Q: The target is the thioredoxin-like protein YdfQ from Bacillaceae.

Target sequence: MREFKQLTSIAMVKNFVQSHSLTFLFISRPDCSVCHGLFPQVQALMSHYPEIKPGHINADQVPETAGEFSVFTVPVLLLFVEGKEYLREARIVHLQLLDEKVGRIYKNVAG

Starting nanobody, numbered sequentially along the chain: EVQLVESGGGLVQPGRSLTLSCAASGFTFRGYIMGWYRQAPGKQRELVAAIIKDRTEYADSVKGRFTISRDNAKNSIYLQMNSLRPEDTALYYCARIPSLDRPLDGAVWGQGTQVTVSS

Computed backbone of the complex, before any changes:
């Protein structure tokens, strides 16, 4: 399972996205049961992509997340390439499809 | 102090249009989800439309008829309501919403503006 960096302020989040060529954000809240079931599966998926730097945001702790990433609800999963958003999955996340989409981007960037 | 002031409600005939406005103050406007909710007598308050940056969400019952917009220079949101139906009769509230998952948790509400659609 990949360890996700806990991003606890909007400044940390912005710096994280800008500091790496490939970053992945998992945005959740503590009372989100779908998020709790989804997160370990996403952690396992990220093990296939060692060049992706994964981070986690608690949207209750970092309320600026809504304005920064146009987030209405959780969970939201984002993949950034050179600080630019290339993938967004929200609401109902299908892991097989997520893996295919992430894999396509990863192959083109990291090889 | 956070304040939301709605205007533009009224009595209209079915099939007509109204524009609601909401002026916001006391917070950094462009950083928050803004929305319109409505409450008909005896019913729960329900989402009509929400907006953050360039993204919008609509209730299924209003898609294609209502349009939410925002003007960051005026700290305002608007609801253009076309093809109004008697079922749209309600008290319409402007809201600043932390999340659509839990709209009542931490939301700030205006006083509401009445829209009545009747022959």
């Amino acid at each position: 399972m990949r360890e996700f960096k806990q991003l606890t302020s909007i400044a940390m989040v912005k710096n994280f996205v800008q500091s790496h060529s490939l970053t992945f954000l998992f945005i959740s809240r503590p009372d989100c049961s779908v998020c709790h079931g989804l997160f370990p599966q996403v952690q396992a998926l990220m093990s296939h992509y060692p060049e992706i730097k994964p981070g986690h945001i608690n949207a209750d702790q970092v309320p600026e997340t809504a304005g920064e990433f146009s987030v209405f609800t959780v969970p939201v999963l984002l993949l950034f390439v050179e600080g630019k958003e290339y993938l967004r999955e929200a609401r109902i996340v299908h892991l097989q499809l997520l893996d295919e989409k992430v894999g396509r981007i990863y192959k083109n960037v990291a090889g | 102090e956070v304040q939301l002031v709605e205007s533009g409600g009224g009595l209209v005939q079915p099939g007509r249009s109204l524009t609601l406005s909401c002026a916001a103050s006391g917070f950094t406007f462009r950083g928050y989800i803004m929305g319109w909710y409505r409450q008909a007598p005896g019913k729960q308050r329900e989402l009509v439309a929400a907006i953050i940056k360039d993204r919008t969400e609509y209730a299924d019952s209003v898609k294609g008829r209502f349009t939410i917009s925002r003007d960051n220079a005026k700290n305002s949101i608007y609801l253009q309501m076309n093809s109004l139906r008697p079922e749209d009769t309600a008290l319409y509230y402007c809201a600043r919403i932390p999340s659509l998952d839990r709209p009542l948790d931490g939301a700030v509400w205006g006083q509401g503006t009445q829209v009545t659609v009747s022959s």

A: All the structures and binding effects discussed here are predicted by computation, not measured.

Q: What does swapping R to A at position 102, in the binder's CDR3, do to binding?

A: It reduces predicted binding, so the starting design remains the current lead. Alanine gives up a long, positively charged side chain, but neither design settles into a reliable position on the target, so the loss can't be traced to a contact.

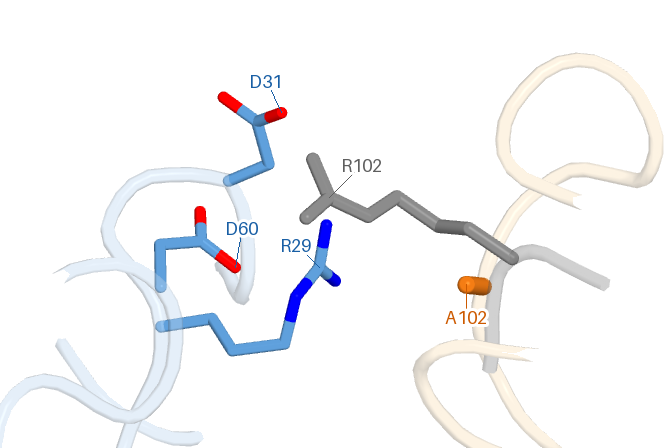
R to A at binder position 102, with the old side chain in gray, the new one in orange, and target residues R29, D31 and D60 in blue. The close-ups each come from a single predicted structure, whose polar contacts are dashed; the text goes by what most predictions agree on, which may be fewer bonds.

Q: Is binding stronger or weaker with T to K at position 56, in CDR2?

A: Neither; it is predicted to be about equal, and the lead keeps T56. Trading a small polar side chain for a long, positive one makes little difference, and how the binder docks remains uncertain.

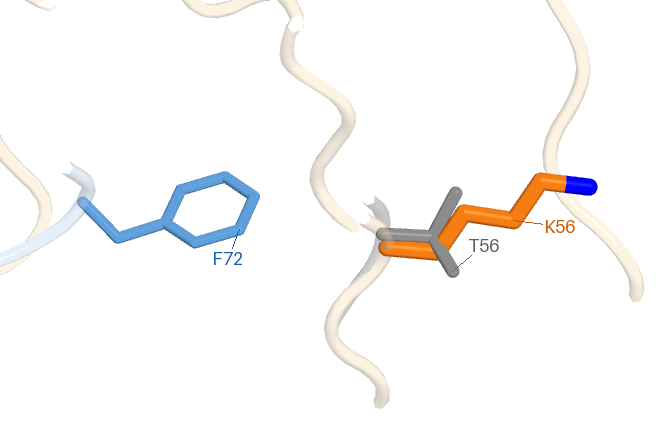
T to K at binder position 56, shown with target residue F72.

Q: Give me a call on R to D at position 102: keep, cut or indifferent?

A: Cut; predicted binding worsens. Both removing and reversing the charge are unfavorable, which suggests that arginine contributes something here, though there is no trustworthy pose to show what.

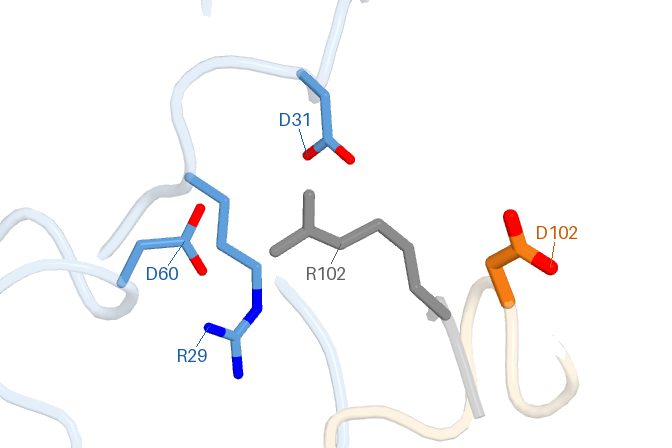
R to D at binder position 102, shown with target residues R29, D31 and D60.

Q: Can the mutant with R to Y at position 55, in CDR2, out-bind the current lead?

A: No, it is predicted to fall short. The swap exchanges a flexible, charged side chain for a neutral aromatic one. With the docking unresolved in both designs, the cause stays open.

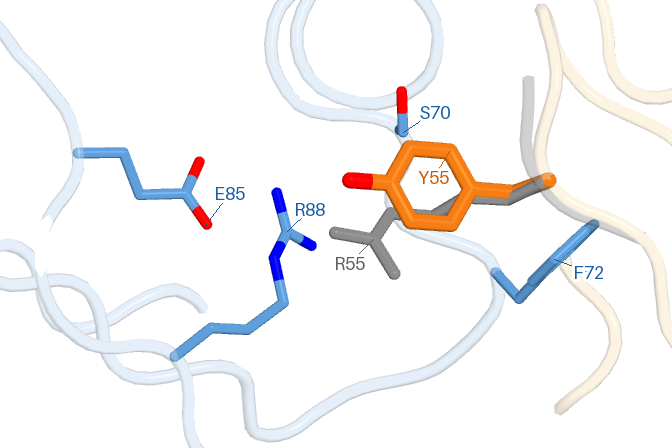
R to Y at binder position 55, shown with target residues S70, F72, E85 and R88.

Q: How does the mutant with D to E at position 101, in CDR3, compare with the lead?

A: It is modelled to bind more weakly. Glutamate keeps the negative charge and adds one methylene group, so reach or geometry may matter here, but no dependable contacts back that up.

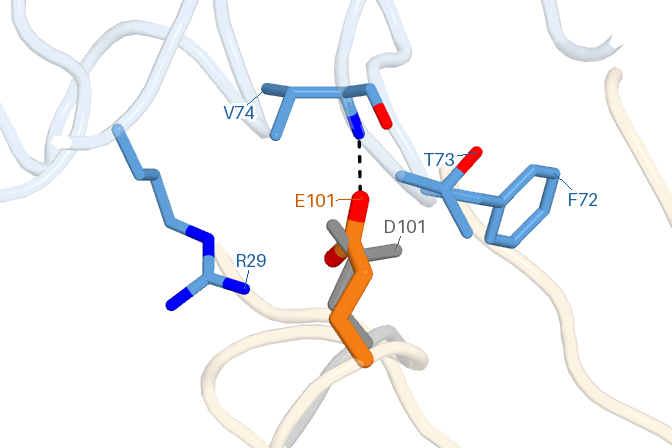
D to E at binder position 101, shown with target residues R29, F72, T73 and V74.

Q: True or false: L to F at position 100, in CDR3, would favor binding.

A: False; it is expected to disfavor binding. Both side chains are hydrophobic, so the ring's bulk or flat shape may be the problem. The binder's placement is too uncertain to say more.

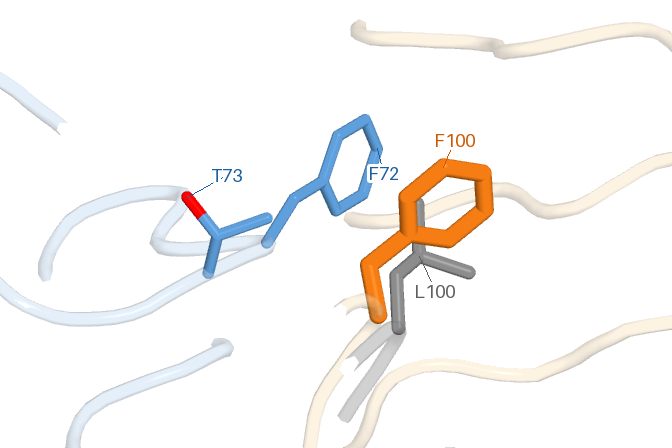
L to F at binder position 100, shown with target residues F72 and T73.

Q: What is the consequence of I to F at position 52, in CDR2?

A: Predicted binding is reduced. A side chain that branches close to the backbone gives way to a larger aromatic one. That could be a poorer fit, although neither design offers a reliable interface to inspect.

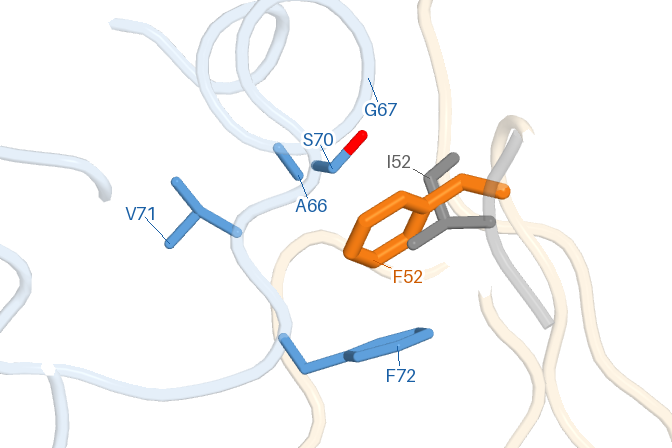
I to F at binder position 52, shown with target residues A66, G67, S70 and F72.

Q: Stronger or weaker for D to M at position 101?

A: Weaker, by prediction, and again without a settled pose. Methionine is uncharged and glutamate is charged, yet both are longer than aspartate and both do worse, hinting that the short acid suits this position.

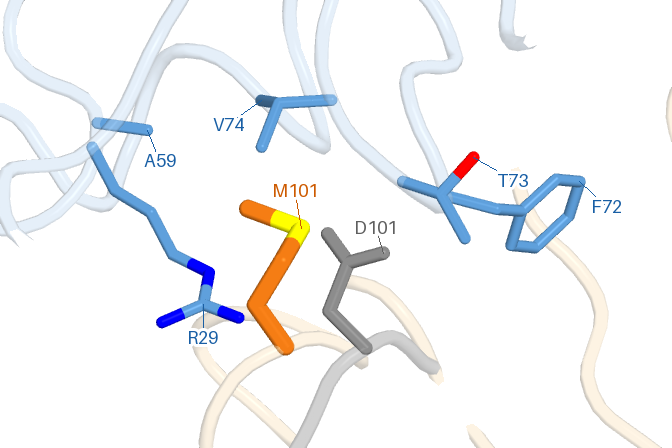
D to M at binder position 101, shown with target residues R29, T73 and V74.

Q: Keep, cut or indifferent for K to Y at position 53, in CDR2?

A: Cut; computed binding worsens, and the starting design is still the current lead. The swap replaces a flexible amine with a bulky ring, but no reliable contacts explain the result.

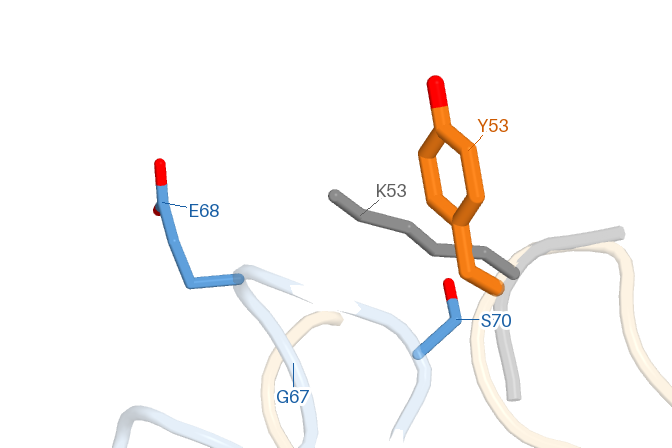
K to Y at binder position 53, shown with target residues G67, E68 and S70.

Q: Can the mutant with G to Y at position 31, in CDR1, out-bind the lead?

A: Yes, by a large predicted margin, and it becomes the current lead. With glycine there is no well-defined pose; with tyrosine there is one. The binder's Y31 rests against the target's I10, E64 and G67, all in helices, and forms a backbone-to-backbone hydrogen bond with that same G67. The ring plausibly supplies an anchoring surface that glycine, with no side chain, cannot.

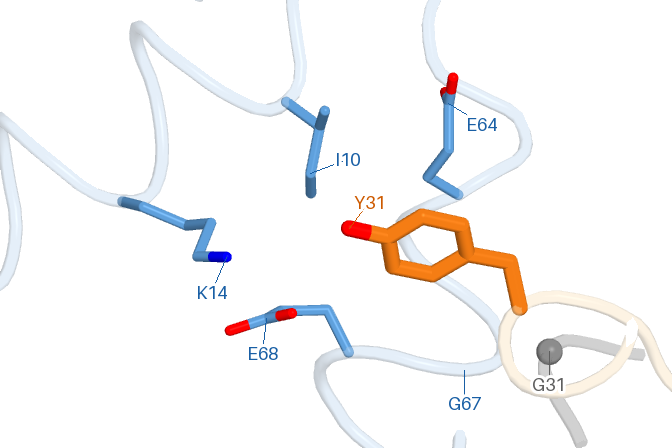
G to Y at binder position 31, shown with target residues I10, K14, E64 and G67.

Q: How does R to Y at position 30, in CDR1, compare with this new lead?

A: It is predicted to bind about as well, so R30 stays. The binder's R30 sits near the target's K14, two positive charges close together. Tyrosine removes that pairing but only grazes the target's G67. Neither side chain appears to contribute much, even next door to Y31.

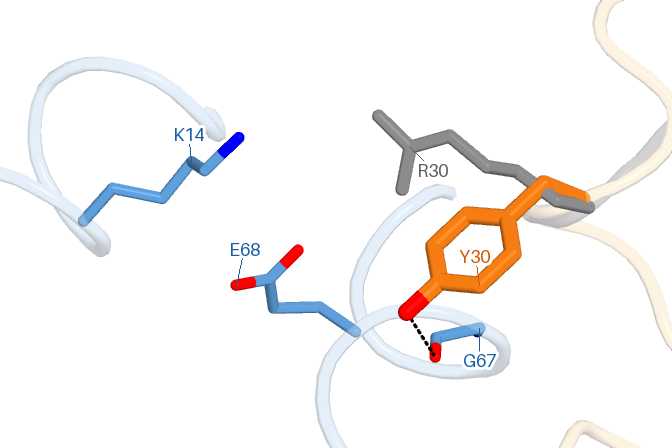
R to Y at binder position 30, shown with target residues K14, G67 and E68.

Q: True or false: I to V at position 52 would favor binding.

A: True in the predictions, and V52 joins Y31 in the current lead. Isoleucine lies against the target's A66, G67, S70 and F72. Valine, one carbon smaller, keeps all of these but G67, and the binder's Y31 also stops packing against that glycine. Lost contacts don't explain a gain by themselves; perhaps the smaller side chain sits more comfortably where the target's helix gives way to a loop.

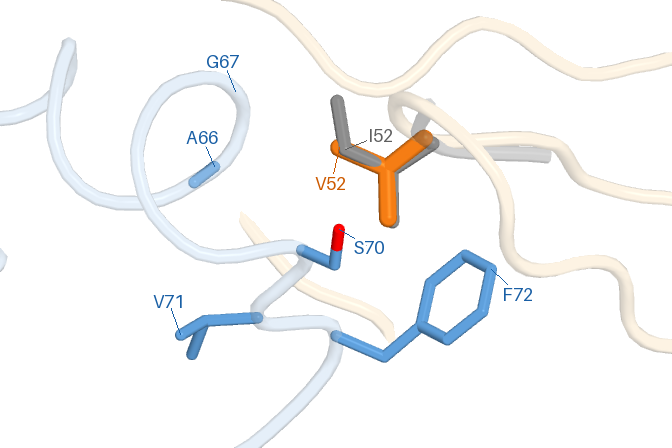
I to V at binder position 52, shown with target residues A66, G67, S70 and F72.

Q: With Y31 and V52 in the binder, what does R to Y at position 55 do?

A: It reduces predicted binding, as it does in the starting design. The binder's R55 lies along the target's S70, F72 and R88, despite sharing a positive charge with the last. Tyrosine keeps S70 and F72 but loses R88. The binder's A50 also loses its contact with target F72, and its D54 loses a hydrogen bond to target S70. Relieving the charge repulsion apparently doesn't make up for disturbing this patch, so R55 stays.

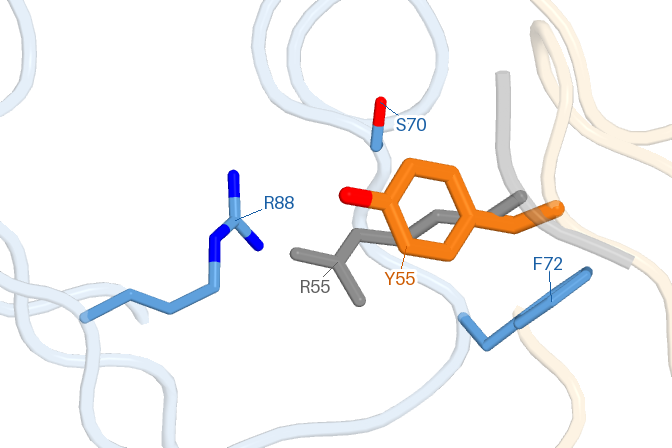
R to Y at binder position 55, shown with target residues S70, F72 and R88.

Q: Stronger or weaker for V to L at position 52?

A: Far weaker, as modelled, so the lead keeps V52. Leucine touches the same target residues, A66, S70 and F72, but the contacts around it change. The binder's Y31 regains its packing against target G67, and its K53 and R55 gain hydrogen bonds to the target backbone at G67 and S70, respectively. Meanwhile, packing disappears between binder I33 and target A66, binder A50 and target F72, and binder K53 and target S70.

Leucine is the same size as isoleucine but branches farther from the backbone. Together with the phenylalanine result, this suggests that bulk farther out keeps the neighbors from seating well, at a cost the new hydrogen bonds don't repay.

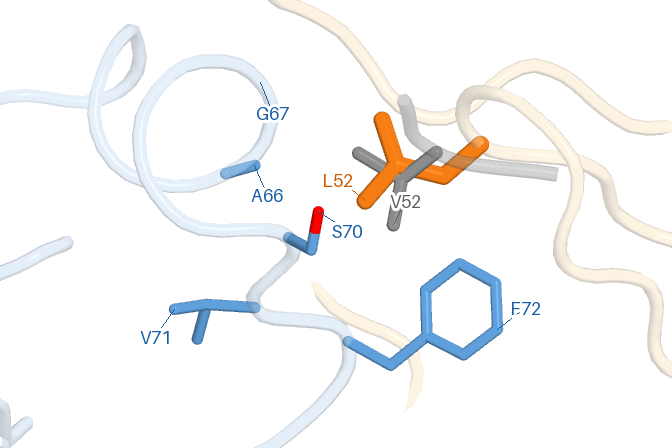
V to L at binder position 52, shown with target residues A66, G67, S70 and F72.

Q: What is the call on S to G at position 99, in CDR3: keep, cut or indifferent?

A: Keep; predicted binding improves, and the current lead now carries Y31, V52 and G99. Serine only brushes the target's R29 and F72, and glycine brushes F72 alone, so the contacts don't account for the gain. Glycine allows backbone angles that other residues disfavor, which might help the adjacent CDR3 residues settle onto the target.

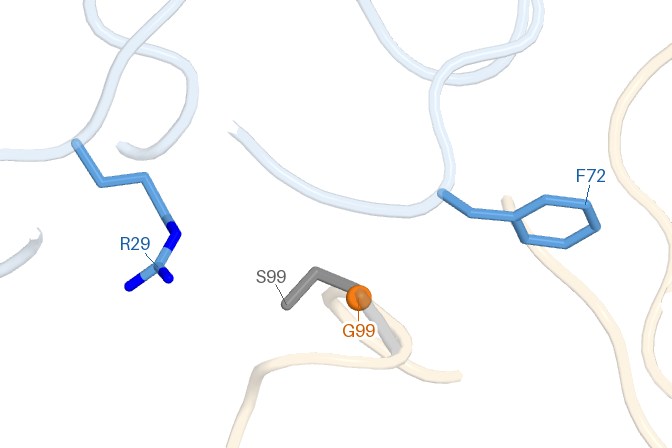
S to G at binder position 99, shown with target residues R29 and F72.

Q: Can the mutant with R to N at position 102 out-bind the current lead?

A: No, it is predicted to fall short. The binder's R102 forms salt bridges with the target's D31 and D60 and leans against the target's R29, despite their like charges. Asparagine, shorter and neutral, keeps only a glancing contact with D31. The backbone of binder P98 gains a hydrogen bond to target R29, but that seems too little to replace the salt bridges. A need for a long, positive side chain would also fit the alanine and aspartate mutants.

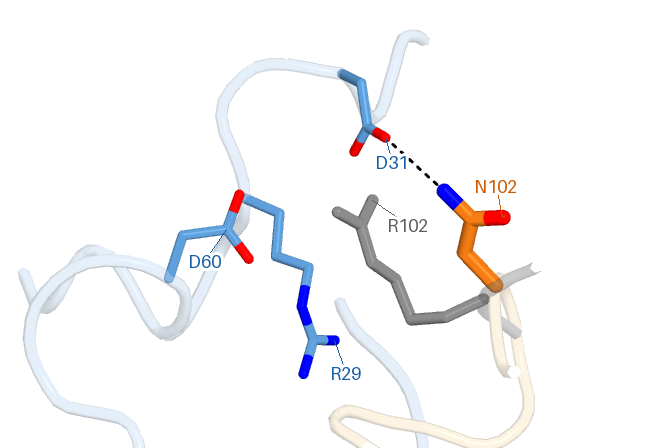
R to N at binder position 102, shown with target residues R29, D31 and D60.

Q: Describe how the mutant with D to Q at position 101 binds compared with the lead.

A: It is expected to bind more weakly, so D101 stays. Aspartate makes a salt bridge with the target's R29, sits against its T73 and hydrogen-bonds to the backbone of its V74. Glutamine is left with a faint touch on T73. Since glutamate and methionine also do worse in the starting design, the likely requirement is negative charge at aspartate's short reach.

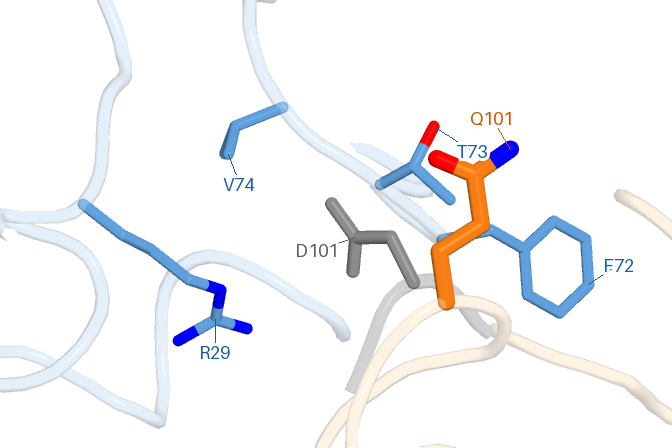
D to Q at binder position 101, shown with target residues R29, T73 and V74.

Q: True or false: R to W at position 102 would favor binding.

A: False; it is predicted to disfavor binding, and the lead is unchanged. Tryptophan presses against the target's R29 and V74 but gives up the salt bridges to its D31 and D60. Next door, the binder's D101 loses its salt bridge, packing and hydrogen bond with target R29, T73 and V74. The large ring seems to unseat a useful neighbor as well as removing the charge.

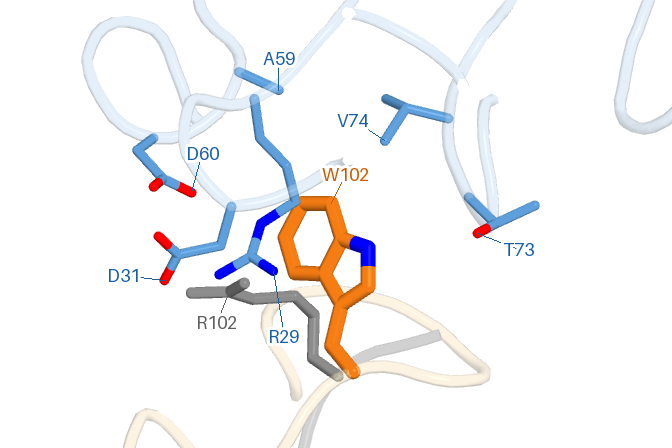
R to W at binder position 102, shown with target residues R29, D31, D60 and V74.

Q: Which design comes out best overall?

A: The one combining G to Y at position 31, I to V at position 52 and S to G at position 99. It is predicted to bind far better than the start, and its interface is modelled with confidence.

Its sequence: EVQLVESGGGLVQPGRSLTLSCAASGFTFRYYIMGWYRQAPGKQRELVAAIVKDRTEYADSVKGRFTISRDNAKNSIYLQMNSLRPEDTALYYCARIPGLDRPLDGAVWGQGTQVTVSS

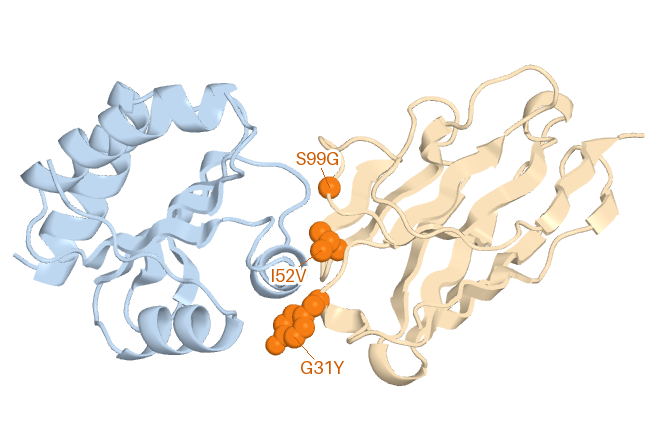
The whole final complex, with the target in pale blue, the binder in pale orange, and the side chains that differ from the start as orange spheres.

Q: What does this target want from a binder?

A: The predictions favor a grip shared among all three CDRs. In CDR1, they favor tyrosine over glycine at position 31. In the final model it packs against the target's I10 and E64 and hydrogen-bonds to its K14 and the backbone of its G67. Position 30 accepts arginine or tyrosine about equally.

The target's F72 is a hub, contacted by the binder's I33, A50, V52, R55, E57 and L100. Here the predictions favor a small, beta-branched valine at 52, arginine at 55 and leucine at 100. They also favor keeping the binder's K53, which hydrogen-bonds to the backbone of target E68 and joins binder D54 in contacting target S70.

In CDR3, they favor glycine at 99 and a pair of opposite charges: a short aspartate at 101 for the target's R29, and a long arginine at 102 for the target's D31 and D60.

They argue against leucine at 52, aromatic swaps at 52, 53, 55, 100 and 102, longer side chains at 101, and giving up the positive charge at 102.